# Substitutions in a helical minibinder against a bacterial acetyltransferase

The starting design is a 66-residue minibinder whose three helices sit against a bacterial N-acetylglutamate synthase-like acetyltransferase of the GNAT family. All structures and outcomes here come from computation, and none from experiment.

Target sequence: MTSSDTAVTGSHQSEPRTGFVLTDAPTPQDVAAISDALDRFNIEHTGIADRRSLGVLVRDPATRQVVGGLTGRTSLGLFFLDLFYLPPRLRGGGLGTRILRQAEDEARARGCRTAVLYTITFQAPGFYQKHGWKRLGEVPCDPLGTSRVFMTKELTAPSGASVRAR

Starting design: QASEEEREEFRALREWMLREYKKHGVEEAAKFLIELAMEVRKREGLSAALELMREFRESFLEDLAQ

Predicted structure:
């Protein structure tokens, strides 16, 4: 309400003393403050307020604990796959494929046209390639000979494997 | 009727999963997936659990083909 403070905000680069802090432990609240501000900026620029989290969680039926799954986010037509993990005992039985497809289908249903992720050369980029993800490029990382592999997938294209029953 | 046919299909899929996954050394995964489907059956009913089991089969067979 007090717009009388405009001279302070308009004519000063800074408000009364601002600090800045280098930290290796930003809190979830710190991260949210930055991400929410960027979201507001994007909404002002585009008129689109569509940021959403996405998760396909695997819960142990006995303990109800999350033991694996996929998390990511969608915004501005983009699905960003953040985390994907299965414990070894749950691999090889088709669950990973089911999780990835469900996440892609949800992103597609949200109107996303493109997905992105990055992985590491000693992780399983071949798994994503089998599911139609294409390599965009890589950036060297540790240890020597290792790279971060950036991948993308067009979500508007027909999914050959998922179309069979339809 | 339809629910009886679904019960028979669910039983057949469970048996198929235990047998086929064991052939490929992933029987532990089959047991876990069946337990997941049983939880879905309790919360959402037989049809939902059956659909989930069919999707597990589809994904497994697709992975084997590659």
């Amino acid at each position: 309400m007090t717009s009388s403070d405009t001279a302070v905000t308009g004519s000063h680069q800074s408000e009364p003393r601002t600090g800045f802090v280098l930290t290796d432990a930003p809190t979830p609240q710190d991260v949210a403050a930055i991400s929410d501000a960027l979201d507001r900026f994007n909404i002002e620029h585009t008129g689109i307020a569509d940021r959403r989290s996405l998760g396909v969680l695997v819960r142990d039926p006995a303990t109800r604990q999350v033991v694996g799954g996929l998390t990511g986010r969608t915004s501005l037509g983009l699905f960003f796959l953040d985390l994907f993990y299965l414990p070894p005992r749950l691999r090889g039985g088709g669950l990973g494929t089911r999780i990835l497809r469900q996440a892609e289908d949800e992103a597609r249903a949200r109107g996303c046209r493109t997905a992105v992720l990055y992985t590491i050369t000693f992780q399983a980029p071949g798994f994503y390639q089998k599911h139609g993800w294409k390599r965009l490029g890589e950036v060297p990382c540790d240890p020597l000979g290792t790279s971060r592999v950036f991948m993308t997938k067009e979500l508007t294209a027909p999914s050959g494997a998922s179309v069979r029953a339809r | 009727q339809a629910s009886e046919e679904e019960r028979e299909e669910f039983r057949a899929l469970r048996e198929w999963m235990l047998r086929e996954y064991k052939k490929h050394g992933v029987e532990e995964a089959a047991k876990f997936l069946i337990e997941l489907a049983m939880e879905v059956r309790k919360r959402e009913g037989l049809s939902a659990a059956l659909e989930l089991m069919r999707e597990f089969r589809e994904s497994f067979l697709e992975d084997l083909a590659q």

The binder gathers around a glycine-rich target loop, G92 to G94. Binder Y21, on helix 1, hydrogen-bonds to its backbone, with V26 and F60 alongside. On helix 2, F32 lies across target V58, D60, P61 and L90. Helix 3 follows the target helix beyond the loop, presenting acidic side chains to the target's T97, R98 and R101.

Each variant is made from, and compared with, the best design so far, called the template.

## 1. F10L + E35D + R57K

Binder F10 and R57 have no lasting contact with the target, and E35 only grazes target P61. Computed binding is essentially unchanged, and the starting design remains the template. D35 still grazes the proline, while L10 and K57 stay out of the interface, so these conservative substitutions probably have little to disturb.

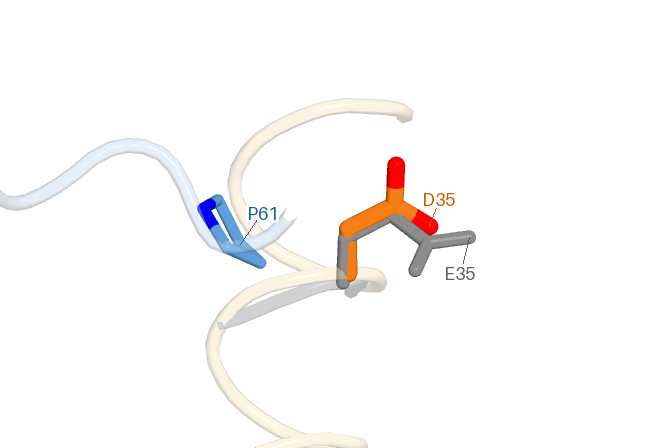
E35D beside target P61, with the old side chain in gray, the new one in orange and the target in blue. Dashes in these pictures mark polar contacts in a single prediction; the text follows the consensus of the predictions, so the two can differ.

## 2. Y21S + E35F + E39I

In the template, Y21 rests on target G93 and bonds to its backbone, E35 brushes target P61, and E39 forms a salt bridge with target R64. The combination is computed to be strongly unfavorable. The variant cannot be placed reliably, leaving no new contacts to interpret. Serine is probably too short to reach the loop as tyrosine does, but the other substitutions may share the blame.

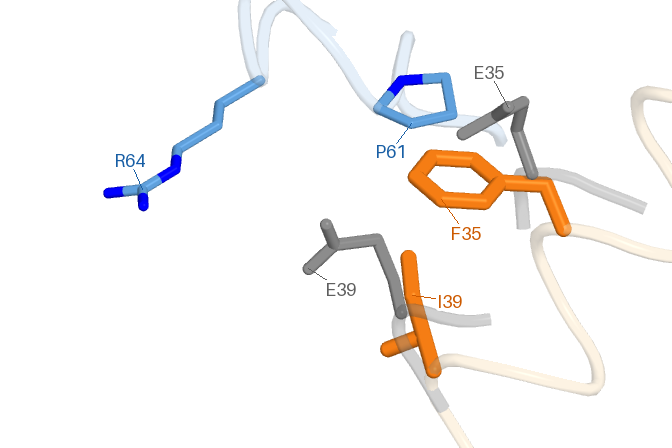
E39I and E35F with target P61 and R64.

## 3. Y21F + L33A

This pair removes the hydroxyl through which Y21 bonds to target G93 and shortens L33, which leans on target L95. It is expected to hurt. F21 keeps the ring contact without the hydrogen bond, and A33 no longer reaches the target, although binder F56 now meets L95. Either the missing bond or the lost leucine contact could account for the decline.

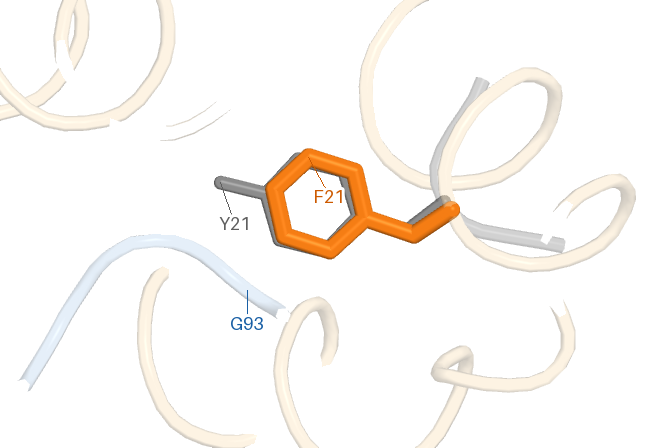
Y21F next to target G93.

## 4. E39R + L52V

Binder E39 pairs with target R64, while L52 just reaches target R98. With both replaced, computed binding goes down. R39 lies against target P61 and hydrogen-bonds to its backbone, but it also brings a positive charge close to R64. V52 loses touch with the target. Repulsion between the arginines may outweigh the new bond, though the valine, a poorer helix former than leucine, could also contribute.

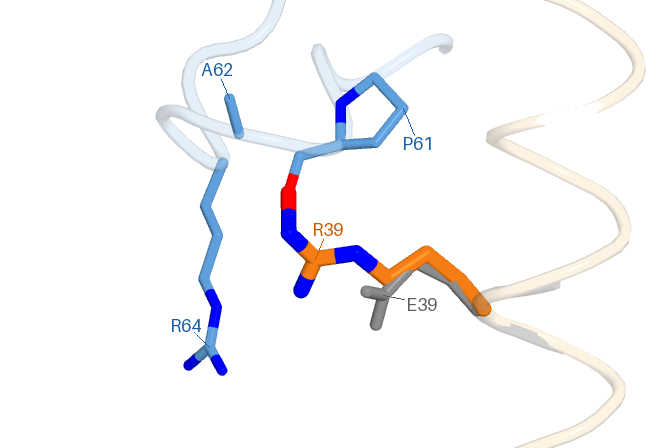
E39R with target P61, A62 and R64.

## 5. F32W + L36M + E62L

F32 covers target V58, D60, P61 and L90, L36 adjoins the same proline, and E62 makes a salt bridge to target R101. The variant is inferior by the score. W32 occupies much the same patch, trading target D60 for R59, but M36 and L62 make only glancing contacts. Leucine cannot pair with arginine's charge, so the lost bridge is a plausible cost, along with looser packing at position 36.

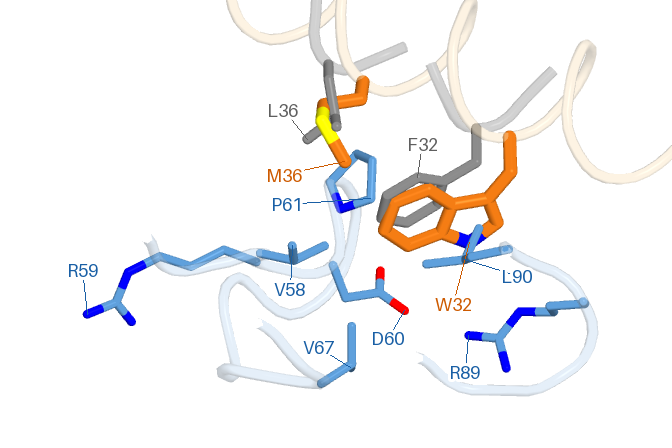
F32W and L36M among target V58, R59, D60, P61 and L90.

## 6. V26L + D63I

V26, in a binder loop, sits against target G92, and D63 hydrogen-bonds to target T97. Computed binding drops sharply. Both new side chains merely skim the glycine-rich loop, the bond to T97 is gone, and binder A29 loses its contact with target L90. That change elsewhere suggests that the bulkier residues keep the binder from seating closely.

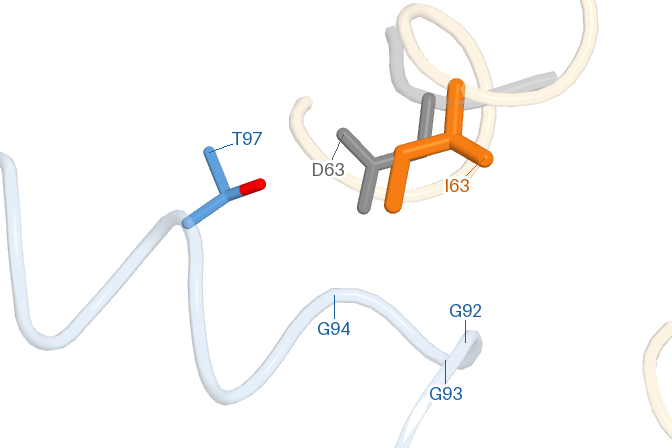
D63I with target G92, G93, G94 and T97.

## 7. Y21T + F32M

Two aromatic residues are replaced here: Y21, which holds target G93, and F32, which spans the target patch around P61 and L90. The result is far inferior by the score. No trustworthy arrangement of the complex emerges. Losing both rings and the tyrosine's reach probably removes too much support, although their shares cannot be separated.

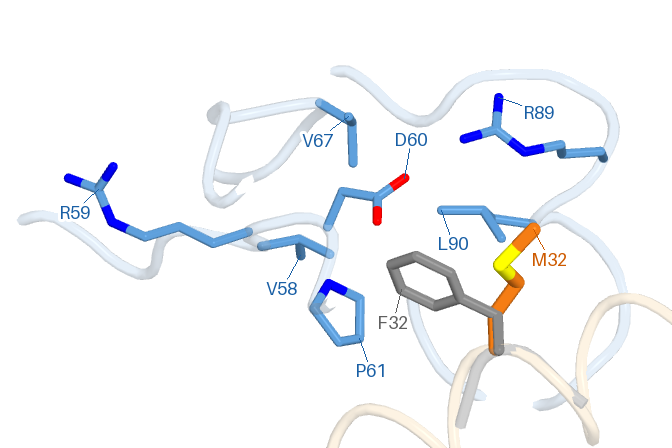
F32M, overlaid on the template's pose, with target V58, D60, P61 and L90.

## 8. Y21F + E62G

Y21 bonds to the backbone of target G93, and E62 pairs with target R101. These substitutions are computed to be unfavorable. F21 again rests on the glycine without bonding to it, and G62 makes no persistent contact. Both variants carrying Y21F fall behind, which is consistent with a useful hydroxyl, but here glycine also removes a salt bridge and may loosen helix 3.

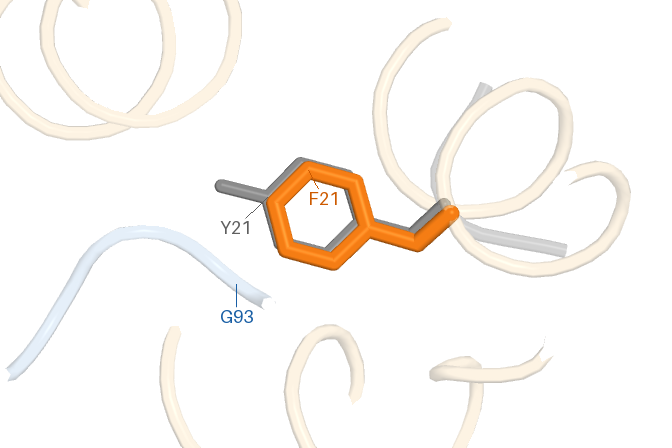
Y21F and target G93 in close-up.

## 9. E55I + E58D

Binder E55 lies along target R98 and forms a salt bridge with it, while E58 lightly touches target R101 and A161. The change is expected to hurt. I55 keeps the packing but not the charge pairing, and D58 falls out of contact. A new bridge between binder D63 and target K130 apparently fails to compensate, suggesting that R98 is best served by an acidic partner.

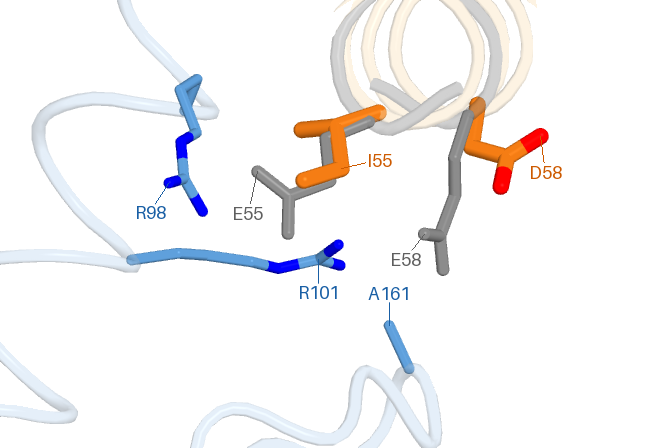
E55I and E58D with target R98, R101 and A161.

## 10. A29L + F32I

A29 and F32, about a turn apart on helix 2, both touch target L90, and F32 extends to target V58, D60 and P61. Computed binding goes down steeply. The model gives no dependable placement, so contacts cannot explain the loss. Leucine may crowd a space suited to alanine, and isoleucine may be a poor replacement for a broad, flat ring.

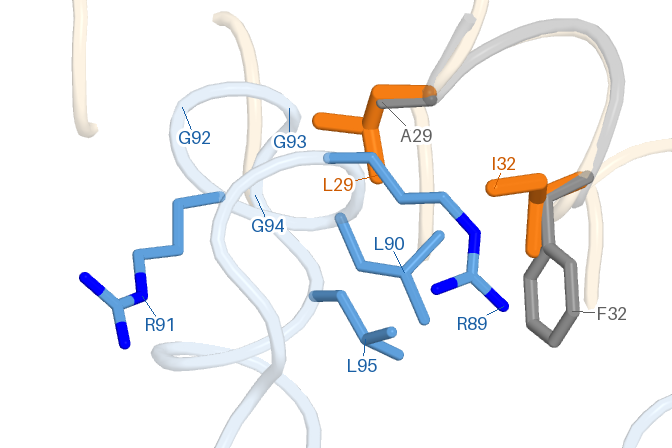
F32I and A29L, overlaid on the template's pose, with target R89 through L95.

## 11. E58A + F60L

E58 has marginal contacts with target R101 and A161, and F60 lies over target G93. This variant is inferior by the score, so the starting design is still the template. A58 makes no regular contact, while L60 continues to touch the glycine. A ring may cover the exposed backbone better than leucine does, but the contacts alone do not settle the cause.

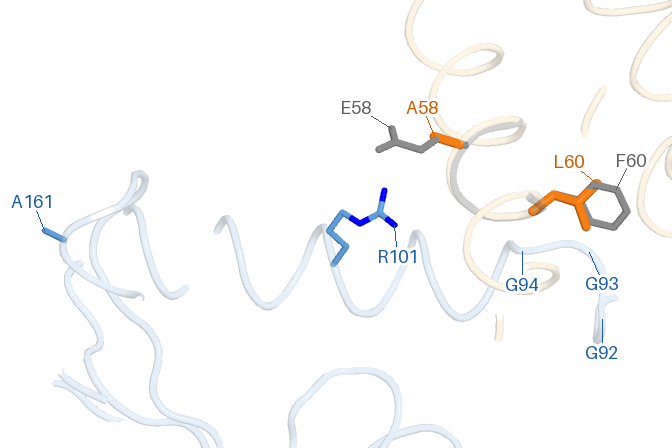
F60L and E58A with target G92, G93, G94, R101 and A161.

## 12. E27P + F56L + E62D

E27 does not engage the target, F56 rests against target R98, and E62 bridges to target R101. Computed binding goes up, and all three substitutions enter the template.

L56 touches both L95 and R98 on the target, and D62 keeps the salt bridge while adding packing against R101. Binder S59 gains contact with R98, as L36 parts from target P61. The smaller side chains may let helix 3 settle closer. P27 makes no contact, though proline could help define the start of helix 2. No one substitution can be given the credit.

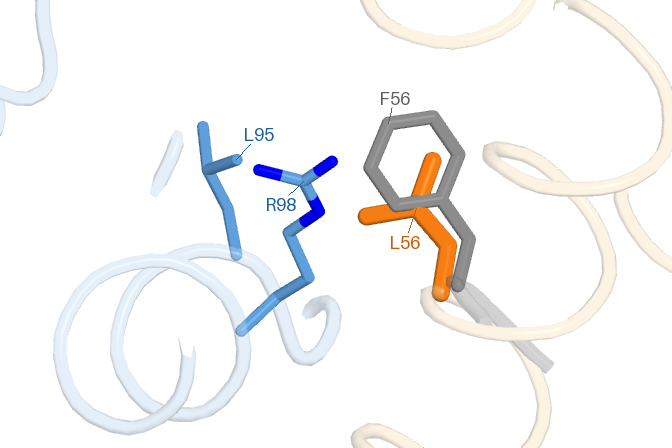
F56L with target L95 and R98.

## 13. F10L + S59A

F10 lies outside the interface, whereas S59 sits against target G94, T97 and R98. The pair is computed to be favorable, and both are carried forward. A59 keeps the contacts with G94 and T97, and L10 still has none. Alanine favors a helix and avoids burying a hydroxyl, which may suit this spot. F10L also appears in the neutral first variant, making S59A the likelier cause, although it is not tested alone.

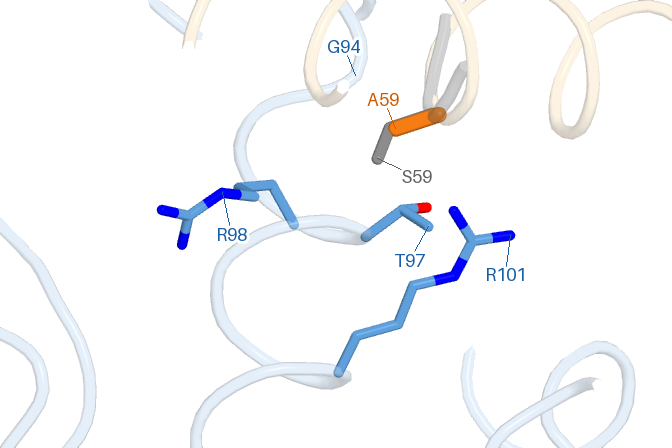
S59A with target G94, T97, R98 and R101.

## 14. Y21N + E55H + L56M

In the current template, Y21 bonds to target G93, E55 pairs with target R98, and L56 contacts target L95 and R98. Replacing them is expected to hurt badly. N21 hardly reaches the glycine, and H55 offers the arginine a hydrogen bond in place of a salt bridge. M56 adds a contact with target G94, but this seems insufficient to offset the two weakened polar interactions.

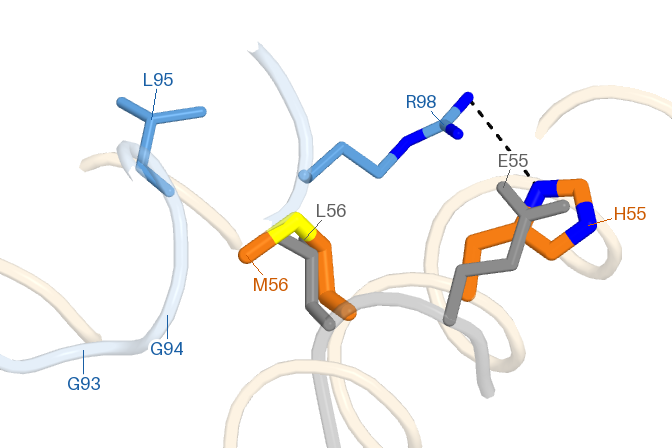
L56M and E55H with target G93, G94, L95 and R98.

## 15. L33N + E55D

L33 makes a hydrophobic contact with target L95, and E55 has its salt bridge to target R98. The variant is superior by the score and becomes the template. N33 hydrogen-bonds to the backbone of target G93, binder F32 takes up contact with L95, and D55 retains both packing and charge pairing. Unlike the earlier alanine, asparagine replaces the leucine contact with a new interaction. That may explain the gain, though the shorter acid could help too.

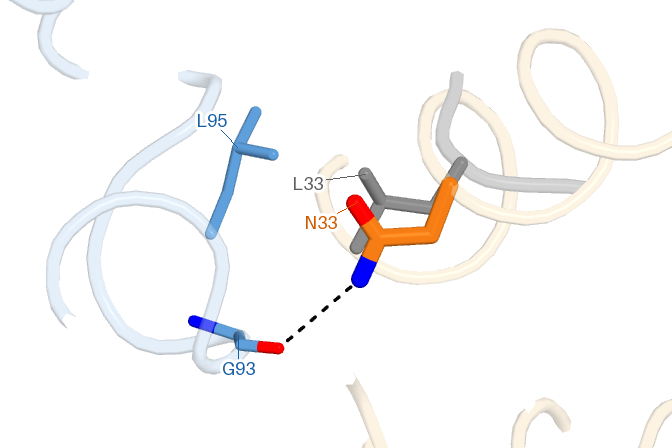
L33N with target G93 and L95.

## 16. E39Q + R41A + R43E

By now E39 rests on target P61, and neither R41 nor R43 consistently touches the target. Computed binding stays about level, and the template is kept. Q39 preserves the proline contact, A41 makes none, and E43 gains a salt bridge to target R64. A charge pair at the rim probably adds little because water competes for both partners.

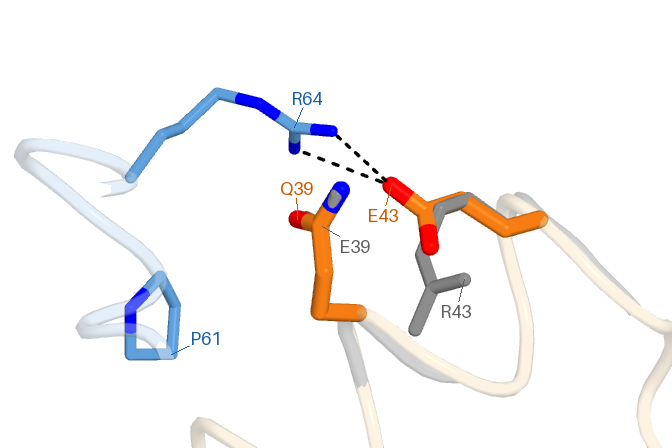
E39Q and R43E with target P61 and R64.

## The resulting design

The best design is variant 15, which carries F10L + E27P + L33N + E55D + F56L + S59A + E62D relative to the start. It is far superior to the starting design by the score, and its interface is predicted with confidence.

Final sequence: QASEEEREELRALREWMLREYKKHGVPEAAKFNIELAMEVRKREGLSAALELMRDLREAFLDDLAQ

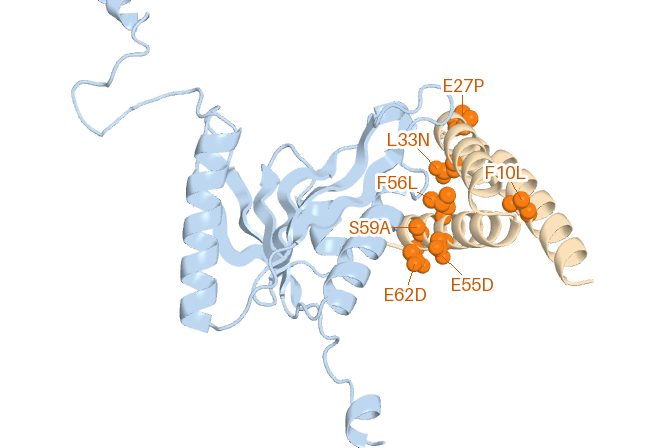
The whole final complex, with the target in pale blue, the binder in pale orange and side chains that differ from the start as orange spheres.

## What this target wants from a binder

The predictions favor a binder that grips the exposed backbone of target G93, with hydrogen bonds from tyrosine at 21 and asparagine at 33, and phenylalanine at 60 lying alongside. They also favor phenylalanine at 32 over the target's V58, P61, L90 and L95. Every variant that replaces Y21 or F32 does worse, although each carries other substitutions too.

Along helix 3, the favored side chains are compact: leucine at 56 against target L95 and R98, alanine at 59 against target G94 and T97, and aspartates at 55, 62 and 63 for target R98, R101 and T97, respectively. The predictions argue against removing those acids and, more tentatively, against adding bulk at binder positions 26 and 29 or placing arginine at 39 near target R64.